# A minibinder against the KinB signaling pathway activation protein

The starting design was a 69-residue minibinder that laid two helices against a helical surface of the KinB signaling pathway activation protein from an unclassified Bacillus. All structures and binding changes were computed, not measured in the lab.

Target sequence: MNVITTFTEKRRQKQMKYERSVLREVNIEELKRKVQEFFGSTRLTAGLFKNPGILEACYDVALESYLLGANLSKFAHSGEAIESTLKRCEPEETHLIDTLYNFLLYWGAGEEGFYSEALYFQCEQYVRSWWMAGYEKGRRRYKLRLH

Starting binder: MSRARFLSYVLKFVKFRLRFLKPIIKRLEKNGGKNSDKVRRYKRFFKRTERRYEIFEELIEEEEEEEEQ

Predicted complex (target, then binder):
Amino acid sequence: MNVITTFTEKRRQKQMKYERSVLREVNIEELKRKVQEFFGSTRLTAGLFKNPGILEACYDVALESYLLGANLSKFAHSGEAIESTLKRCEPEETHLIDTLYNFLLYWGAGEEGFYSEALYFQCEQYVRSWWMAGYEKGRRRYKLRLH
Amino acid sequence: MSRARFLSYVLKFVKFRLRFLKPIIKRLEKNGGKNSDKVRRYKRFFKRTERRYEIFEELIEEEEEEEEQ
Repeated sequence: MNVITTFTEKRRQKQMKYERSVLREVNIEELKRKVQEFFGSTRLTAGLFKNPGILEACYDVALESYLLGANLSKFAHSGEAIESTLKRCEPEETHLIDTLYNFLLYWGAGEEGFYSEALYFQCEQYVRSWWMAGYEKGRRRYKLRLH
Repeated sequence: MSRARFLSYVLKFVKFRLRFLKPIIKRLEKNGGKNSDKVRRYKRFFKRTERRYEIFEELIEEEEEEEEQ
């Protein structure tokens, strides 16, 4: 095992420790509230009662979006604009939106493709909302360490 | 809902994502080669998901240990 491999493992462990501490602090009631806020007024409400996997997907995607934002908040410390930071993670953010959208389309709302564009927009806003919350959390954590 | 139950909820979909990503990666490798940018991107998604699985297992264990005290 060489020095480069040792640094890579230490960096991985530090990343896991950070992510674990962020997830330990997550507010479950806020997660429930945002699911209702973004999806509660539509035909997805009926699907939520019939398929508990919808909640599992919404919660998981929320936490991934939150962590993505928190991990990328480091670029705020070098003065990078938030819009530029969003471009860095566009493939990851798009993957999360697509994952949630496709799951909700096939297993949640089901049969009415008429809502598919509206549903995609709701998934985008949901993911972005959690990304922004995580980004701000990560900025606050870093600022506290510097003071 | 208890924190352990919540974490178990999330873990179920994490497991689903792992099972869903494997065949996608194999199909992308067959179509575009093992070193394509899309294959590398999806392998990063898979590794991130594996890391999440490990973290949620650890957090569930922590919650269970705290309940024993």

In binder helix 1, Phe6 lay against target Ile28, Leu31, Tyr59 and Leu63, Phe13 and Phe16 met target Phe103, and Arg17 paired with target Asp60 and Glu64. Helix 2 combined hydrophobic contacts with salt bridges to target Arg12, Glu19, Arg20, Arg24, Glu64 and Glu92. Each mutant was compared with the parent, meaning the best design up to that point.

## p.Val10Ala

Binder Val10, in helix 1, rested on target Tyr59, Asp60 and Leu63. The predicted effect of alanine was positive, and this mutant became the parent. Ala10 retained Tyr59 and Asp60, while binder Tyr9 gained target Leu55 and Tyr59, and binder Phe6 traded target Leu63 for Lys32. The smaller side chain may have let the helix settle more comfortably.

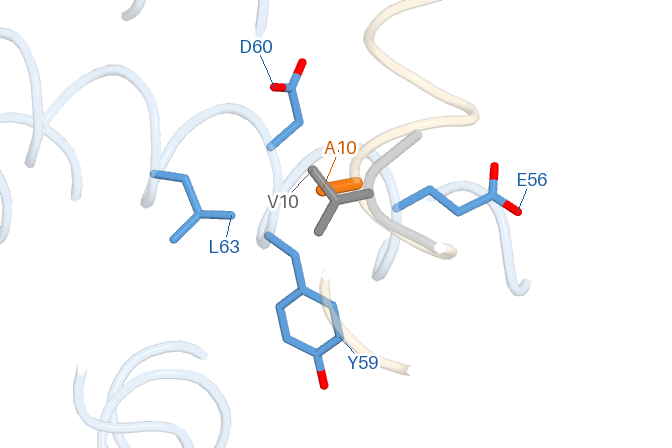
p.Val10Ala beside target Glu56, Tyr59, Asp60 and Leu63, with the old side chain gray, the new one orange and target residues blue. In every panel, a dashed line is a polar contact in that particular model; a bond that most other predictions lack is treated as absent in the text.

## p.Phe13Trp

Binder Phe13 sat among target Glu56, Ala57, Asp60, Thr99 and Phe103. Tryptophan had a strongly negative predicted effect. The mutant could not be placed reliably, suggesting that the larger ring did not fit this site.

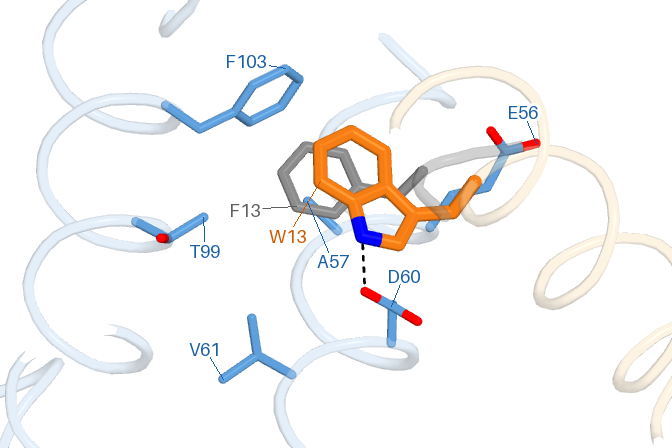
p.Phe13Trp with target Glu56, Ala57, Asp60, Val61, Thr99 and Phe103.

## p.Lys12Pro/p.Phe13Met/p.Ile55Thr/p.Phe56Asn

Besides Phe13, this mutant replaced binder Lys12, which touched target Glu56, and two helix 2 residues: Ile55, against target Met16, Glu19 and Arg20, and Phe56, against target Leu23 and Leu63. The predicted effect was sharply negative, and the binder's position became uncertain. A proline within a helix and reduced hydrophobic contact were both plausible causes, but could not be separated.

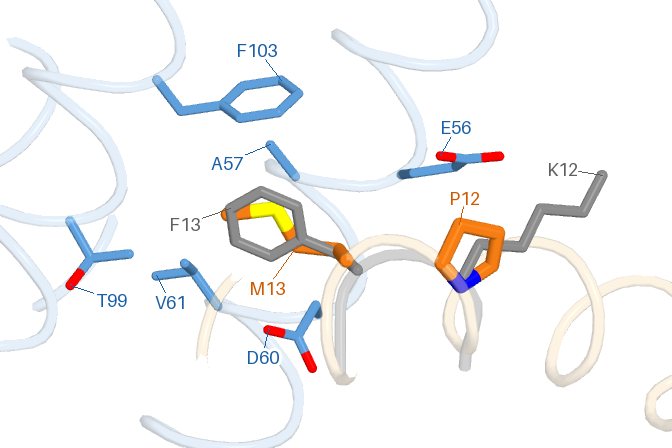
p.Phe13Met and p.Lys12Pro with target Glu56, Ala57, Asp60, Val61, Thr99 and Phe103.

## p.Phe6Gln

The ring of binder Phe6 covered target Ile28, Leu31, Lys32 and Tyr59. With glutamine, the predicted effect was strongly negative. The binder shifted, and Gln6 reached only Ile28, hydrogen-bonding to its backbone. A polar amide was probably a poor substitute on this largely hydrophobic patch.

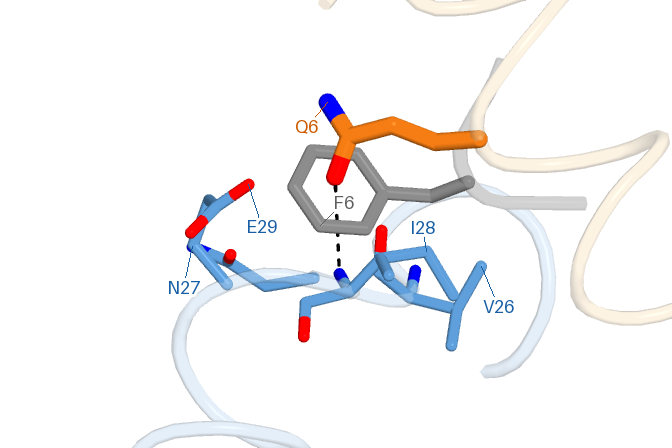
p.Phe6Gln near target Val26, Asn27, Ile28 and Glu29, with the parent laid onto the new pose.

## p.Ala10Arg/p.Phe13Leu/p.Arg44Glu/p.Glu54Leu

Binder Ala10 and Phe13 flanked target Asp60. In helix 2, Arg44 paired with target Glu92, while Glu54 paired with target Arg12 and touched Met16. Together the mutations had a large negative predicted effect. Arg10 formed salt bridges with target Glu56 and Asp60, but Leu13 only grazed those residues, Glu44 lost lasting contact, and Leu54 kept only Met16. The new charge pairing apparently could not offset the losses.

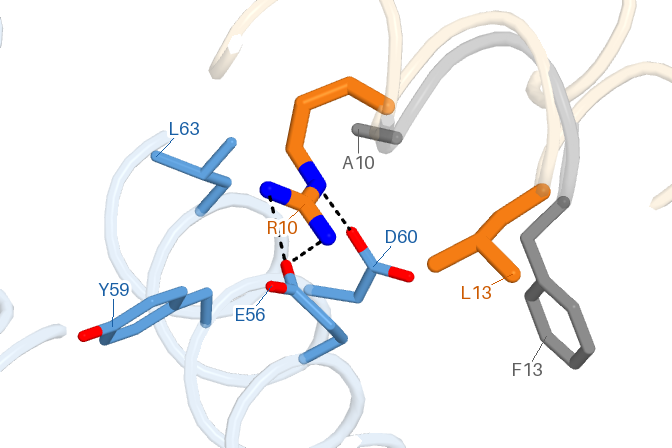
p.Phe13Leu and p.Ala10Arg near target Glu56, Tyr59, Asp60 and Leu63, with the parent laid onto the new pose.

## p.Glu62Gln

Late in helix 2, binder Glu62 formed a salt bridge with target Arg24. Removing its charge had a negative predicted effect. Gln62 still hydrogen-bonded to Arg24, but binder Arg3 no longer leaned on that residue. The arginine seemed to prefer a charged partner here.

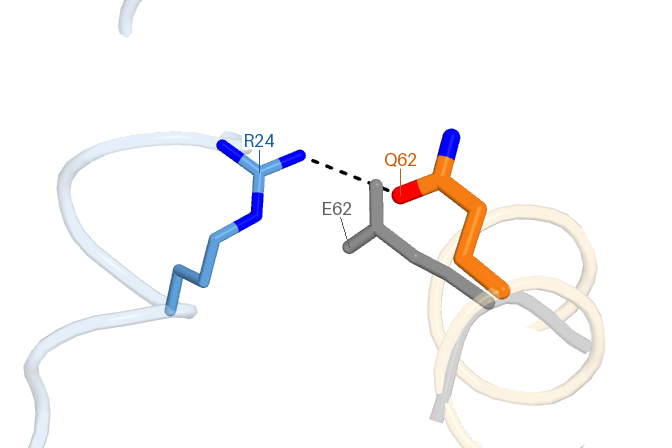
p.Glu62Gln with target Arg24.

## p.Arg51Phe

Binder Arg51 ran along target Gln15, Met16 and Glu19, pairing with the glutamate. Phenylalanine was predicted to be roughly neutral, so the parent stayed. The ring covered the same residues and also target Arg12, perhaps making up for the lost salt bridge.

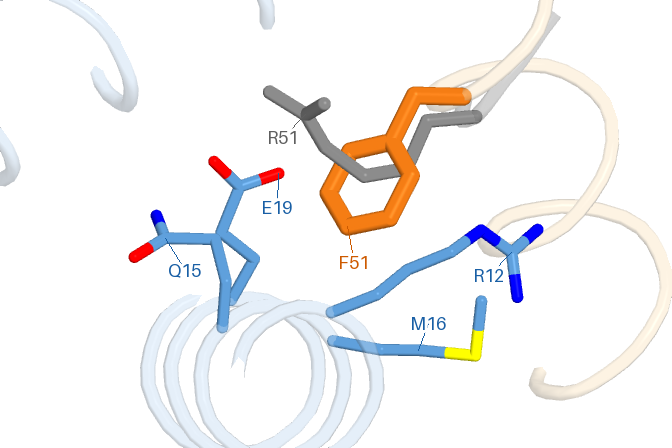
p.Arg51Phe with target Arg12, Gln15, Met16 and Glu19.

## p.Arg3Gln/p.Leu7Pro/p.Lys12Gln/p.Arg41Tyr

Binder Arg3 hydrogen-bonded to the backbone of target Arg24 and Val26 and lay against Arg24 and Ile28. Binder Leu7 brushed target Leu63, Lys12 touched target Glu56, and Arg41 met target Pro91. The predicted effect was heavily negative, and no dependable binding mode emerged. Proline may have disrupted helix 1, although the mutations were not isolated.

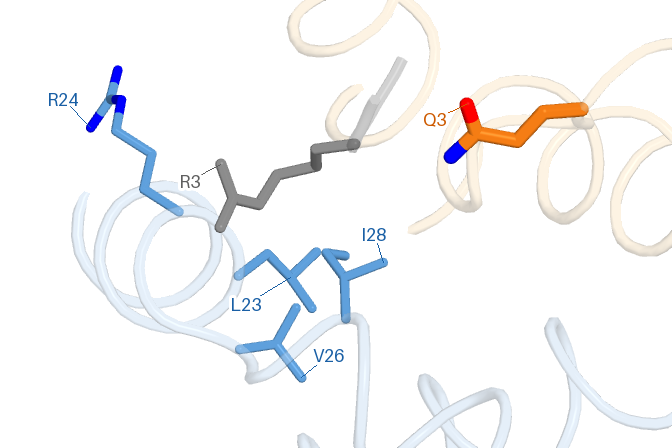
p.Arg3Gln near target Leu23, Arg24, Val26 and Ile28, with the mutant laid onto the parent's pose.

## p.Arg3Glu

This mutation reversed the charge of binder Arg3, at the start of helix 1 beside target Arg24, Val26 and Ile28. Its predicted effect was strongly negative, leaving the complex poorly defined. A short acidic side chain probably suited neither the backbone carbonyls nor the nonpolar surface there.

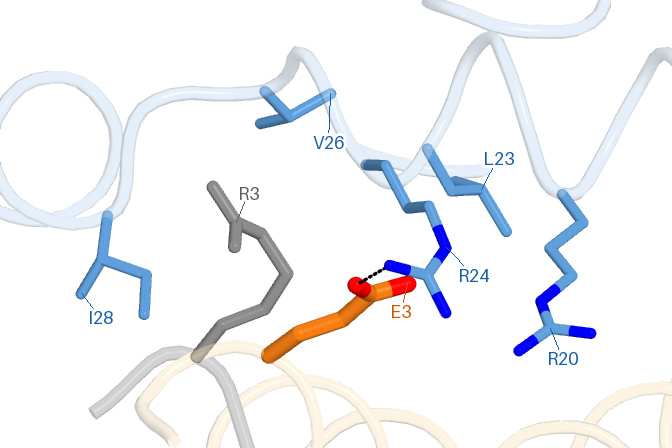
p.Arg3Glu with target Arg20, Leu23, Arg24, Val26 and Ile28.

## p.Arg3Phe

Here an aromatic ring replaced binder Arg3, which had touched target Arg24, Val26 and Ile28. The predicted effect was positive, and the mutant was carried forward as the parent. Phe3 nestled against target Leu23, Arg24 and Ile28, and binder Phe6 regained target Leu63 while releasing Lys32. The backbone hydrogen bonds were thus dispensable, apparently when hydrophobic contact took their place.

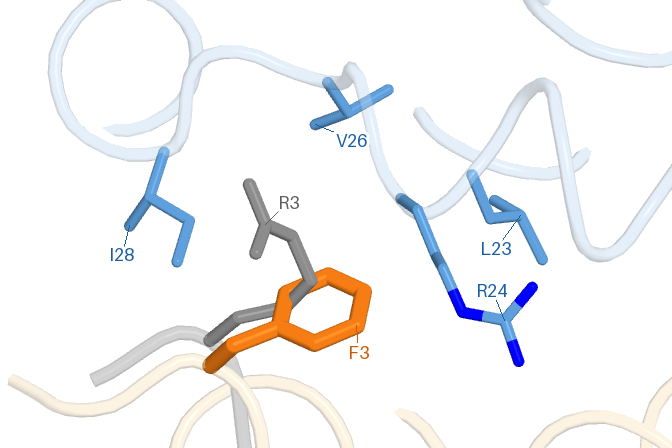
p.Arg3Phe with target Leu23, Arg24, Val26 and Ile28.

## p.Tyr9Met/p.Ile55Val/p.Glu66Lys/p.Glu68Ala

Binder Tyr9 lay on target Glu56 and Tyr59, and Ile55 on target Met16, Glu19 and Arg20. Binder Glu66 and Glu68 made no persistent contact. A positive predicted effect made this combination the new parent. Met9 kept the tyrosine's partners, Val55 gave up Glu19, and the tail positions stayed off the target. Binder Arg48 and Glu58 gained close contact with target Glu64 and Arg20, respectively. These modest changes did not reveal which mutation helped.

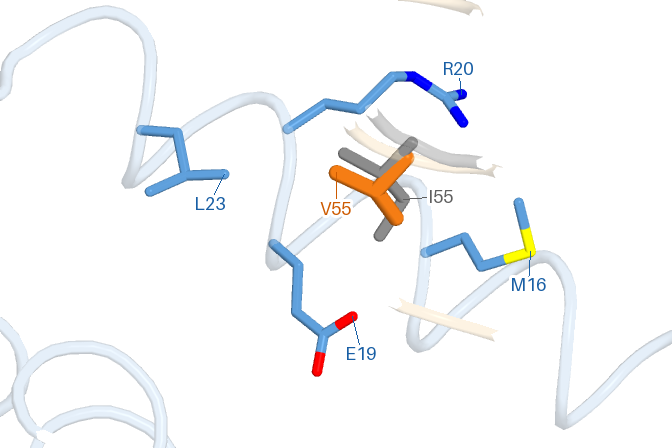
p.Ile55Val with target Met16, Glu19, Arg20 and Leu23.

## p.Tyr42Gly

Binder Tyr42, in helix 2, only skimmed target His95. For glycine, the predicted effect was negative. That contact vanished and others rearranged, mainly around target Glu64. So light a contact hardly explained the result, and glycine may instead have weakened the binder's helix.

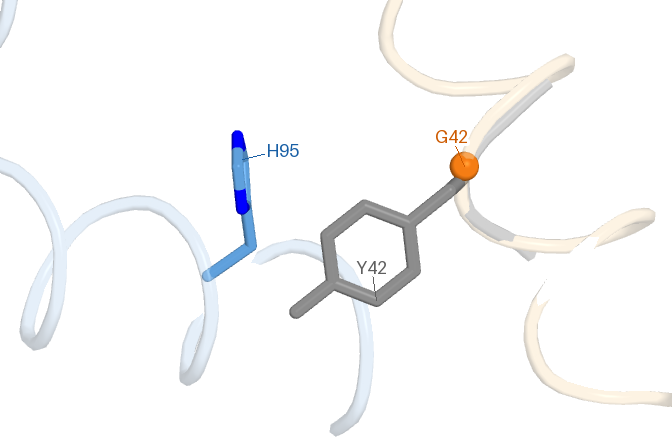
p.Tyr42Gly with target His95.

## p.Leu7His/p.Arg44Ile/p.Arg52Asn/p.Glu62Gln

Binder Leu7 lightly touched target Leu63. The other residues formed salt bridges: Arg44 with target Glu92, Arg52 with target Glu19 and Glu64, and Glu62 with target Arg24. The predicted effect was severely negative, with no trustworthy placement. Lost charge pairing along helix 2 was a likely cause, though only p.Glu62Gln had been tested alone.

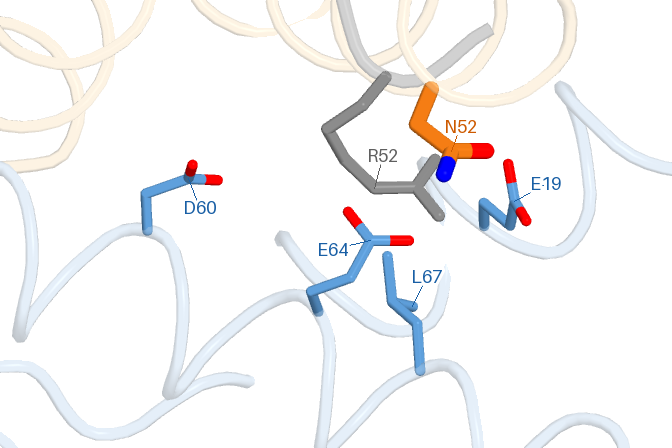
p.Arg52Asn near target Glu19, Asp60, Glu64 and Leu67, with the mutant laid onto the parent's pose.

## p.Ala10Gly/p.Phe13Leu/p.Arg51Ala/p.Leu59Gln

Binder Ala10 touched target Tyr59 and Asp60, Phe13 spanned target Glu56 to Phe103, Arg51 paired with target Glu19, and Leu59 lay against target Arg20, Leu23 and Arg24. This set had a strongly negative predicted effect. The mutant lacked a well-defined position, possibly because both helices lost side-chain bulk or hydrophobicity.

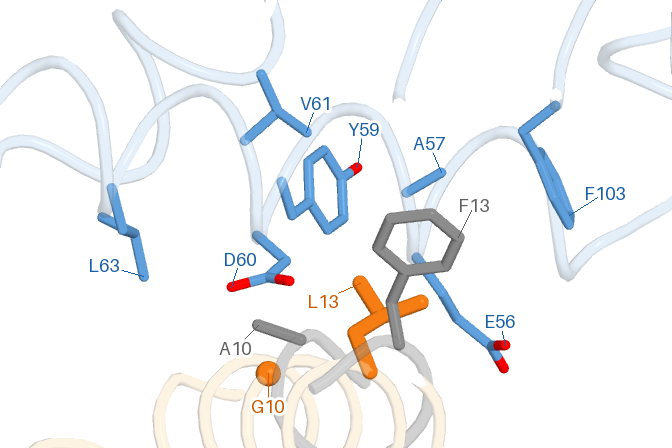
p.Phe13Leu and p.Ala10Gly near target Glu56, Ala57, Tyr59, Asp60, Val61, Leu63 and Phe103, with the mutant laid onto the parent's pose.

## p.Phe13Leu

This time the only residue replaced was binder Phe13, which contacted target Glu56, Ala57, Asp60, Thr99 and Phe103. The predicted effect was large and negative. Leu13 retained Glu56 and Asp60 but missed the rest, and binder Ala10 lost target Tyr59. With the tryptophan result, this suggested a site closely matched to a phenyl ring. The mutation could also have accounted for much of the loss in both combinations containing it.

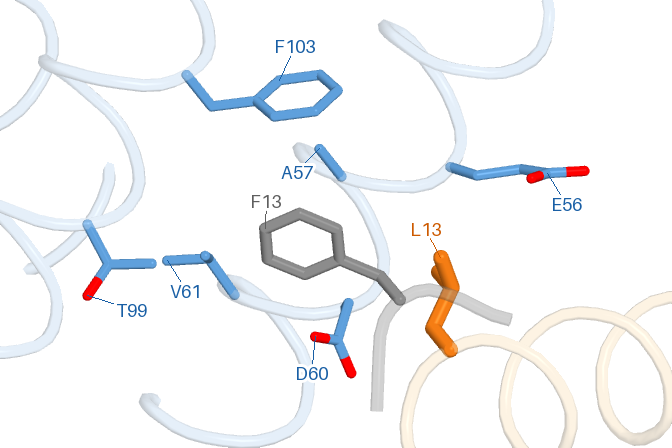
p.Phe13Leu with target Glu56, Ala57, Asp60, Val61, Thr99 and Phe103.

## p.Arg41Lys

Binder Arg41 rested against target Pro91. Lysine had an essentially neutral predicted effect, and the parent was retained. Lys41 made only glancing contact with Pro91, so close contact there probably contributed little.

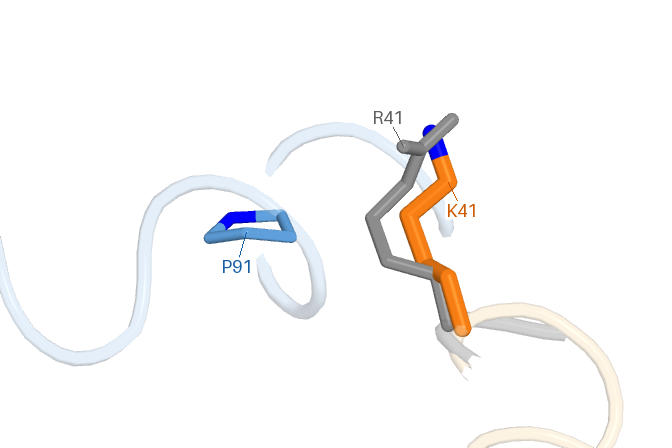
p.Arg41Lys with target Pro91.

## The resulting design and the target's preferences

The best design was p.Arg3Phe/p.Tyr9Met/p.Val10Ala/p.Ile55Val/p.Glu66Lys/p.Glu68Ala. Its interface was modelled with confidence, and its predicted binding was far better than the starting design's.

Final binder: MSFARFLSMALKFVKFRLRFLKPIIKRLEKNGGKNSDKVRRYKRFFKRTERRYEVFEELIEEEEEKEAQ

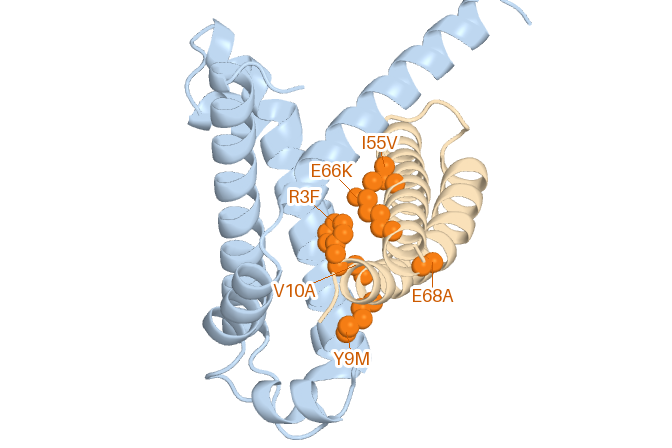
The whole final complex, with the target pale blue, the binder pale orange and side chains that differ from the start as orange spheres.

The predictions favored three phenylalanines in binder helix 1: Phe3 against target Leu23, Arg24 and Ile28, Phe6 over target Ile28, Leu31, Tyr59 and Leu63, and Phe13 reaching target Ala57, Thr99 and Phe103. Between them, alanine suited position 10 better than valine.

In helix 2, they favored an acid at position 62, facing target Arg24. Binder Arg44 and Arg52 met target glutamates, and Val55, Phe56 and Leu59 supplied hydrophobic contact, but these positions were changed only in combinations. Position 51 tolerated phenylalanine and position 41 lysine.

The predictions argued against glutamate at binder position 3, glutamine at 6 or 62, tryptophan or leucine at 13, glycine at 42 and, less certainly, proline within helix 1.